# Redesigning a minibinder against a bacterial PIN domain protein

The surface that this binder covered, on a bacterial PIN domain-containing protein, was built mostly from helices, with contributions from nearby loops. Aromatic and aliphatic side chains made up much of it, interspersed with polar and charged groups. The binder, a 63-residue miniprotein, was modelled against it with three helices and some loop residues in contact.

Target sequence: MRYLLDTHAILWWRQDDPRLPHRIDALLQSTENEILFSQVSLWEIAIKRSLGKLKLEGSLEEFVDGLRNEQGFVMLPLDVSHFTRLETLPYHHGDPFDRLLIAQAMEIGAIAVTDDAAWKKYRVKTRW

Starting binder sequence: MEENFSPEQAERLREVTPQLMELLGISAPTMEKFAGDLEVASDGDPDEALEMMETLVKIQRSQ

A model of the two together, with the target as the first chain:
């Protein structure tokens, strides 16, 4: 199964945060699943750090390296196809980070790992 | 988006916009809609909106 993490899921996984459900933790550890994280989430993290709204130990590069090389997660880059889909995306969600993540999940047919109920208004499968 | 920008902020916007369009491969109308979404997300704060765009350029160039 192919899963796309929302930004909170990435952070809670990285921090071993108990707010991440045990069933999601097991899902992310299964070798049968392809786990994706988006460049959009890296952008959101970088912005929130610069605004003082998020604390992250170490550099963003070290954070990404841990996801890719220690956890085996795959980075999904942002490209024109996601913006093409974004042009017709209904405004059920106002957050531009989440709107781009939704567009990416729809484009690649991934199941979104998110507890955000607004995602259910789109044709994207979610797990939490 | 330029209405509430200082001359210096407007220059930053004119500089970053074509960079994003090139890096993302998007048209000017698509970029305008995207910039509008960022302006809403920043509550109309020009510095925050510009930082969002400039940071995305940096991330795109680091891949």
């Amino acid at each position: 199964m192919r899963y796309l993490l929302d930004t909170h899921a990435i952070l809670w996984w990285r921090q071993d945060d108990p707010r991440l459900p045990h069933r999601i933790d097991a899902l992310l550890q299964s070798t049968e699943n392809e786990i994706l994280f988006s460049q959009v989430s890296l952008w959101e993290i970088a912005i929130k750090r610069s605004l003082g709204k998020l604390k992250l130990e170490g550099s963003l590069e070290e954070f990404v390296d841990g996801l890719r090389n220690e956890q085996g997660f795959v980075m999904l880059p942002l490209d024109v196809s996601h913006f093409t889909r974004l042009e017709t995306l209904p405004y059920h969600h106002g957050d531009p980070f989440d709107r781009l993540l939704i567009a990416q999940a729809m484009e690649i047919g991934a199941i979104a790992v998110t507890d955000d109920a607004a995602w259910k208004k789109y044709r994207v499968k979610t797990r939490w | 988006m330029e209405e509430n920008f200082s001359p210096e902020q407007a220059e930053r916007l004119r500089e970053v916009t074509p960079q994003l369009m090139e890096l993302l491969g998007i048209s000017a109308p698509t970029m305008e809609k995207f910039a509008g979404d960022l302006e809403v997300a920043s509550d109309g704060d020009p510095d925050e909106a510009l930082e969002m765009m400039e940071t995305l350029v940096k991330i795109q160039r680091s891949q």

All structures and outcomes here were computed, so they are predictions and not measurements of binding. In each round, a script made one or more changes to the current lead, meaning the best design so far, and the variant was compared with it.

## Round 1: F34H, E51K and I59V

The binder's Phe34, on helix 2, sat against the target's Trp43, Phe83 and Leu100. On helix 3, Glu51 hydrogen-bonded to target Ser50, and Ile59 rested on Trp43. With all three replaced, predicted affinity was far lower, and the variant could not be placed reliably on the target. A polar histidine may have suited that hydrophobic cluster poorly, but the three effects could not be separated.

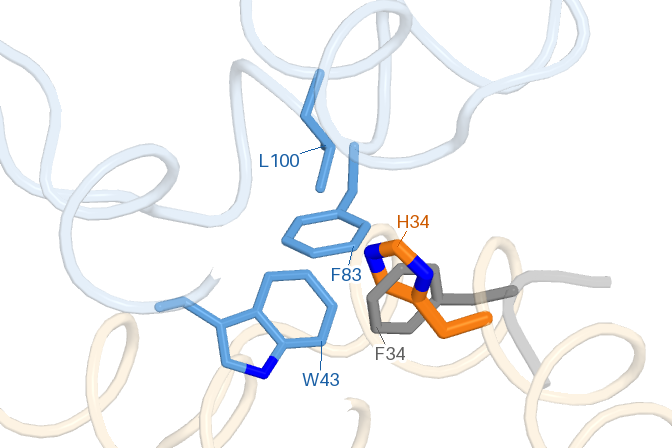
F34H beside target Trp43, Phe83 and Leu100, with the variant laid onto the earlier pose; in the close-ups, old side chains are gray, new ones orange and target residues blue. Each close-up shows one of several predicted models, with close polar atoms joined by dashes; the description keeps to bonds found in a majority of the models.

## Round 2: I26A, E51D and Q63R

Binder Ile26 reached from a loop to target Val80 and Phe83, Glu51 bonded to Ser50, and the terminal Gln63 lay against target Gln39 and hydrogen-bonded to it. The combination was predicted to be strongly deleterious. No dependable binding mode emerged. Trimming Ile26 to alanine would remove hydrophobic bulk, although either companion change could have mattered too.

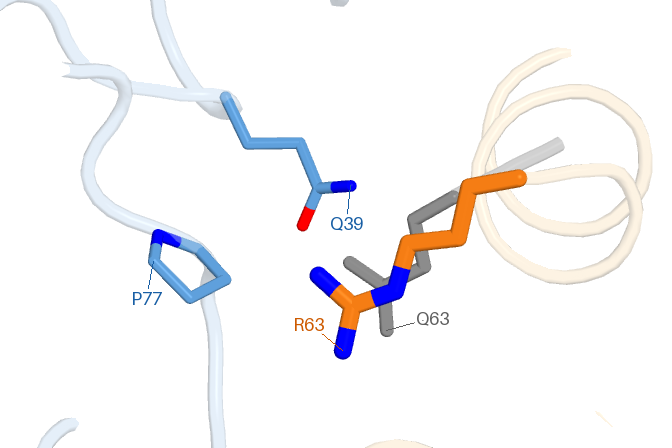
Q63R with target Gln39 and Pro77, the variant superposed on the earlier pose.

## Round 3: A41R, M52K and L56F

On binder helix 2, Ala41 touched target Pro96. On helix 3, Met52 contacted Trp43, Ile47 and Phe97, with a backbone hydrogen bond to Trp43, which Leu56 also touched. Predicted affinity was much lower, and the model of the complex was uncertain. Two positive charges and a bulky ring had arrived together at largely nonpolar contacts, and any of them might have been responsible.

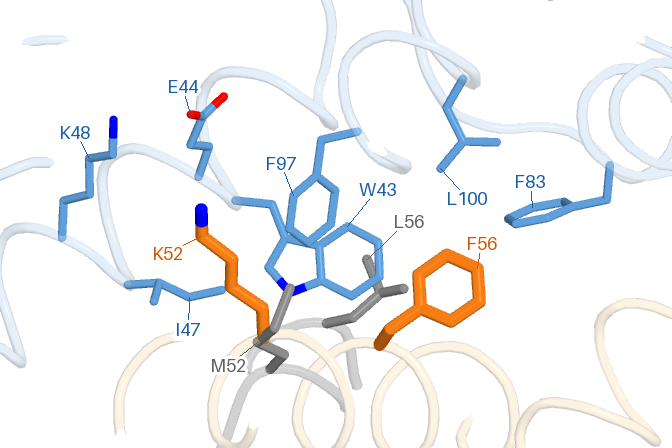
M52K and L56F among target residues including Trp43, Ile47, Phe83 and Phe97.

## Round 4: A41Y

Binder Ala41, whose small side chain met only target Pro96, became tyrosine. This change was predicted to be highly beneficial, and the variant became the current lead. Tyr41 kept the Pro96 contact and extended to Asp95 and Phe97. The ring probably covered surface that a methyl group could not reach, offering a broad face to the proline and phenylalanine.

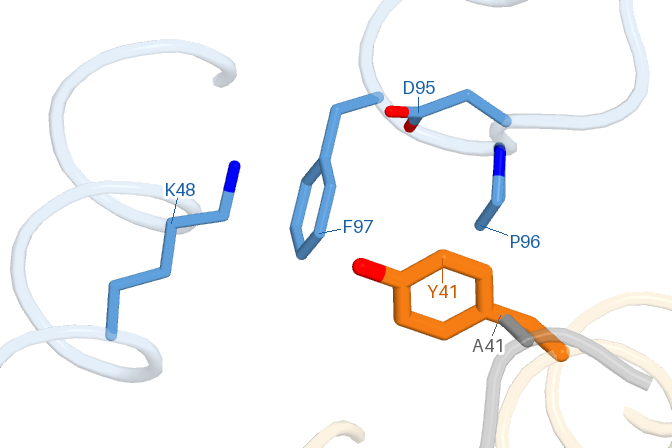
A41Y with target Lys48, Asp95, Pro96 and Phe97.

## Round 5: T55I

Thr55, on binder helix 3, lay against target Trp43 and Ile47. Isoleucine there was predicted to be neutral, and the current lead stayed. Ile55 added a contact with Ala46, and binder Lys33 settled against Glu87, but binder Ile59 lost Trp43 and Gln63 no longer rested on Gln39. Those gains and losses may have cancelled.

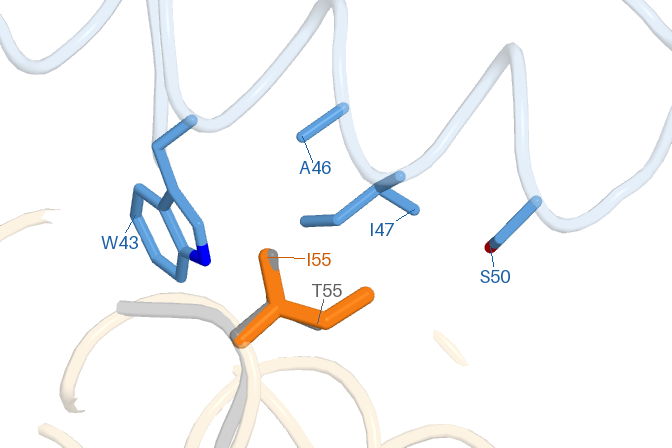
T55I with target Trp43, Ala46, Ile47 and Ser50.

## Round 6: E51K

This change reversed the charge of binder Glu51, the hydrogen-bond partner of target Ser50. Predicted affinity was essentially unchanged, and the lysine was not kept. Lys51 only grazed Ile47 and Ser50, which suggested that the hydrogen bond had contributed little. It also made E51K a less likely culprit for round 1.

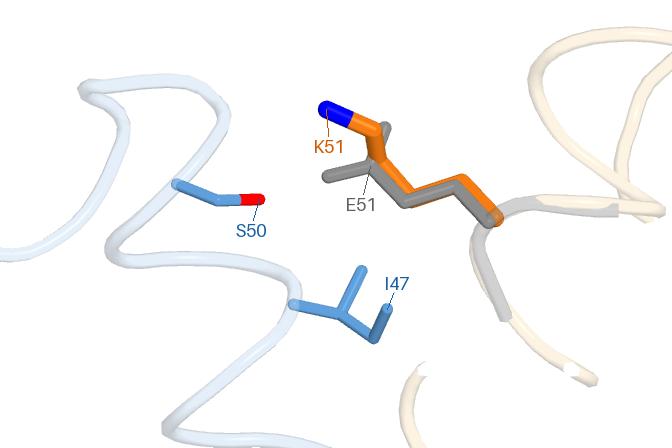
E51K near target Ile47 and Ser50.

## Round 7: K33R, T55I and I59M

In the current lead, binder Lys33 hydrogen-bonded from helix 2 to the backbone of target Glu87. Thr55 touched Trp43 and Ile47, and Ile59 touched Leu42 and Trp43. Together the changes were predicted to be neutral, so none was adopted.

Arg33 merely brushed Glu87 and Tyr91, Ile55 again added Ala46, and Met59 kept both of the isoleucine's partners. Elsewhere, binder Asp37 gained a salt bridge to Arg99, while binder Leu24 and Ile26 lost their contacts with Leu78 and Val80. The interface seemed to have traded one set of contacts for another.

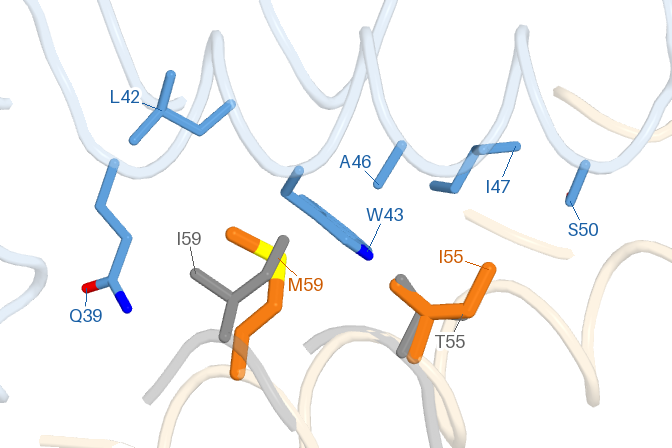
I59M and T55I with target Gln39, Leu42, Trp43, Ala46, Ile47 and Ser50.

## Round 8: M52S

Binder Met52, lying against target Trp43, Ile47 and Phe97, was shortened to serine. The variant's predicted affinity was far lower, and it was dropped. Ser52 kept the backbone hydrogen bond to Trp43 and still touched Ile47, but no longer packed against either aromatic ring. Binder Ile59 also lost Leu42, while Lys33 picked up Tyr91. Methionine's long nonpolar side chain was probably what mattered, which would also fit the result with lysine in round 3.

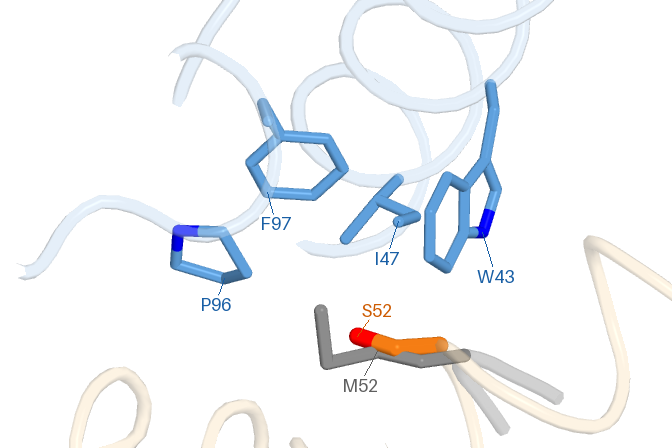
M52S with target Trp43, Ile47, Pro96 and Phe97.

## Round 9: G25A

Gly25, in a binder loop, made only glancing contact with target Val80. Alanine left predicted affinity about the same and was not retained. It skimmed Val80 as glycine had, and the neighbouring Leu24 lost its backbone hydrogen bond to that residue, a bond that thus appeared dispensable.

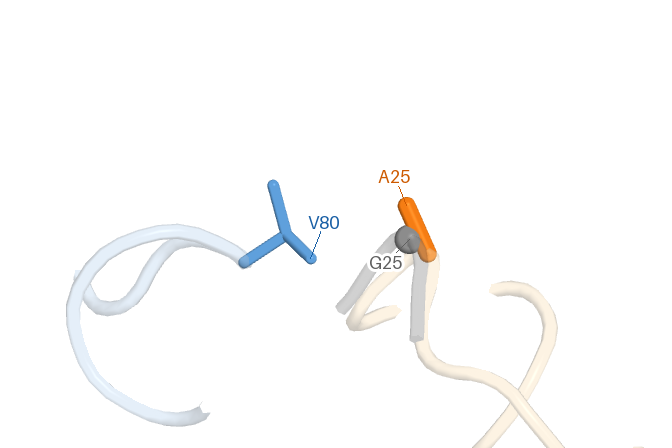
G25A next to target Val80.

## Round 10: L24Y, L56E and Q63V

Leu24, on binder helix 1, contacted target Leu78 and Phe83 and made the backbone bond to Val80. Leu56 rested on Trp43, and Gln63 on Gln39 and Met75. These replacements were predicted to be severely deleterious. With no trustworthy complex to inspect, the cause remained open, though a carboxylate in place of a leucine against tryptophan was a plausible one.

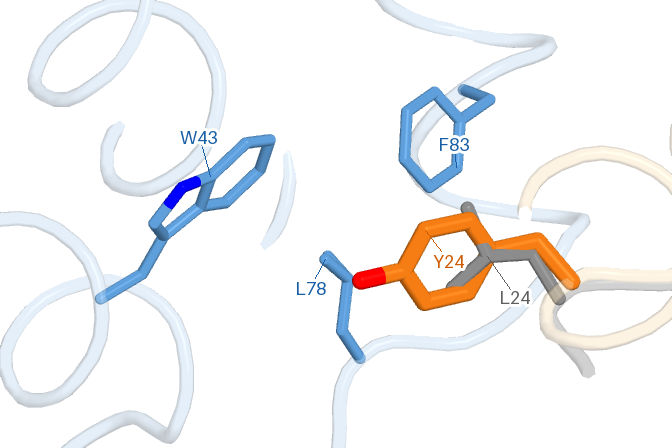
L24Y with target Trp43, Leu78 and Phe83.

## Round 11: L56Y

Here binder Leu56, whose target partner was Trp43, alone became tyrosine. Much lower predicted affinity followed, and the binder had no well-defined position. The larger, rigid ring may not have fitted the space beside Trp43, a problem that phenylalanine could have shared in round 3.

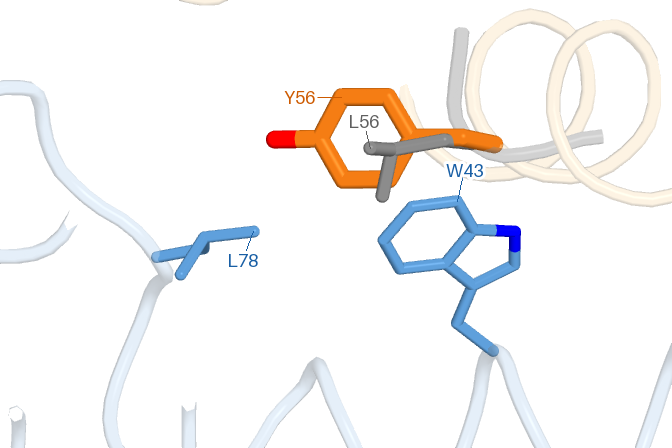
L56Y with target Trp43 and Leu78.

## Round 12: L56N

The same leucine against target Trp43 was exchanged for asparagine, which is similar in shape but polar. This too was predicted to be strongly deleterious, and again no credible pose was found. Taken with the other replacements, it suggested that position 56 needed both modest size and hydrophobicity, whether for the interface or for the binder's own fold.

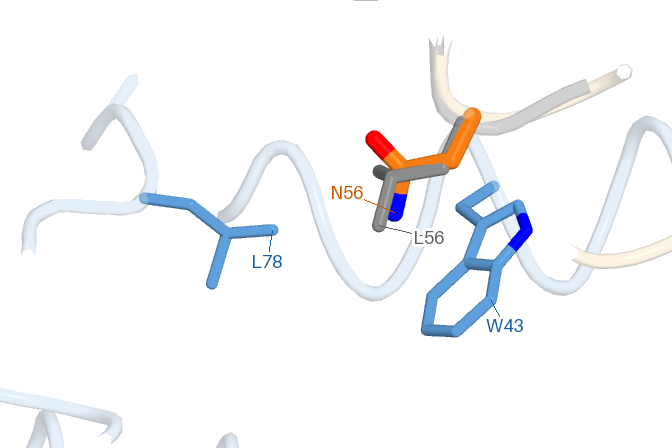
L56N with target Trp43 and Leu78.

## Round 13: E51L, T55I and I59M

These changes ran along one face of binder helix 3, where Glu51 bonded to target Ser50, Thr55 touched Trp43 and Ile47, and Ile59 touched Leu42 and Trp43. Predicted affinity was higher, and all three were carried forward in the new current lead.

Binder Leu51 now met the target's own Leu51, Ile55 added Ala46, and Met59 held Leu42 and Trp43. Binder Leu24 lost its backbone bond to Val80. A more continuous hydrophobic stripe probably matched this target helix better. The other two changes had appeared in the neutral round 7, which hinted at a role for E51L, but it was never tested alone, so the credit belonged to the set.

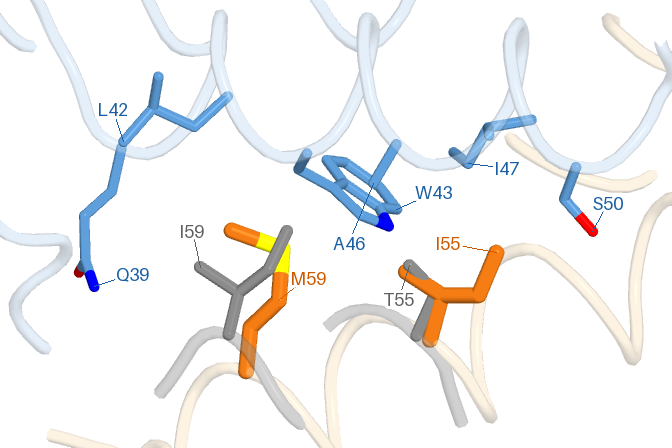
T55I and I59M with target Gln39, Leu42, Trp43, Ala46, Ile47 and Ser50.

## Round 14: K33R

Binder Lys33, hydrogen-bonded to the backbone of target Glu87, became arginine, this time by itself. The swap was predicted to be neutral, and lysine stayed. Arg33 gave up the bond and only just reached Tyr91, while binder Thr30 stopped packing against Glu87. These polar contacts apparently carried little weight.

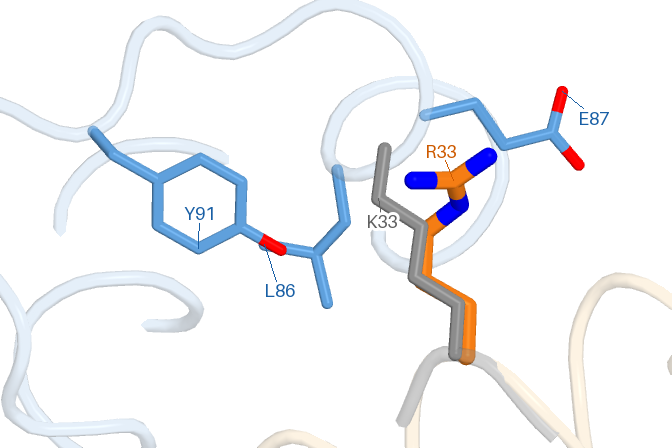
K33R with target Leu86, Glu87 and Tyr91.

## Round 15: F34S

Serine replaced binder Phe34, the ring nestled among target Trp43, Phe83 and Leu100. Predicted affinity was far lower, and the variant was discarded. It gave no reliable complex, but a small polar group would presumably have left that hydrophobic cluster unfilled. The result with histidine in round 1 was consistent with a need for nonpolar bulk here.

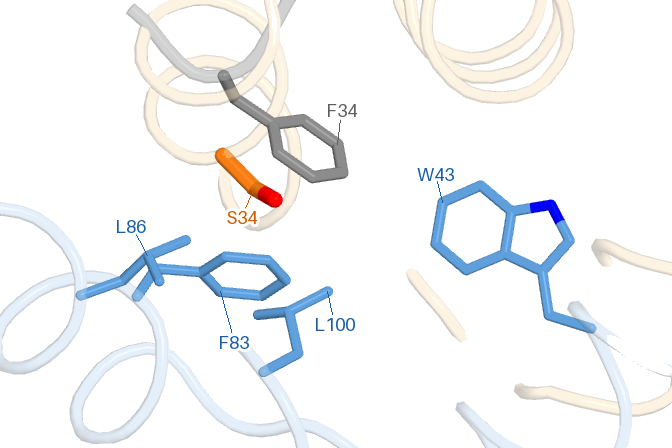
F34S with target Trp43, Phe83, Leu86 and Leu100.

## Round 16: P46A

Pro46, on binder helix 3, had no consistent contact with the target. With alanine, predicted affinity scarcely moved, and the current lead stood. Ala46 also stayed clear of the target, which probably explained the indifference.

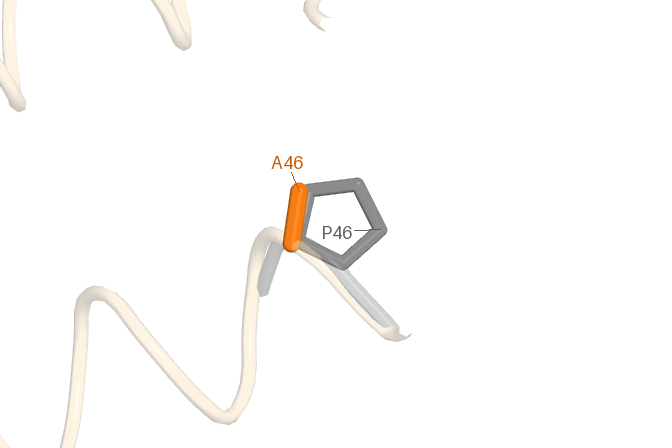
P46A, with no target residue close enough to be drawn.

## The resulting design

The best design was the one from round 13, carrying A41Y, E51L, T55I and I59M. Its interface was modelled with confidence, and its predicted affinity was far higher than that of the starting binder.

Final binder sequence: MEENFSPEQAERLREVTPQLMELLGISAPTMEKFAGDLEVYSDGDPDEALLMMEILVKMQRSQ

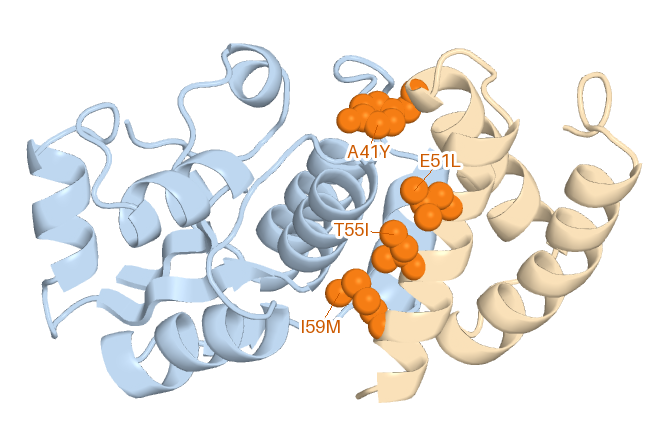
The whole final complex, with the target pale blue, the binder pale orange and side chains that differ from the start as orange spheres.

## What this target wants from a binder

The predictions favored hydrophobic coverage centred on target Trp43, which binder Phe34, Leu38, Met52, Ile55, Leu56 and Met59 all touched. The clearest preferences were for a large nonpolar ring at 34, a long nonpolar side chain at 52 and leucine at 56. Tyrosine at 41, spanning target Asp95, Pro96 and Phe97, was the only single change predicted to be beneficial. Leucine, isoleucine and methionine at 51, 55 and 59 were favored as a group.

Binder Leu24 and Ile26 covered target Phe83, although neither was tested alone, and Thr30 and Asp37 supplied untested hydrogen bonds to Glu87 and Tyr91. The changes tried at binder positions 25, 33 and 46 made little predicted difference. Above all, the predictions argued against small polar side chains at 34 and 52, and against either a polar group or a bulky aromatic ring at 56.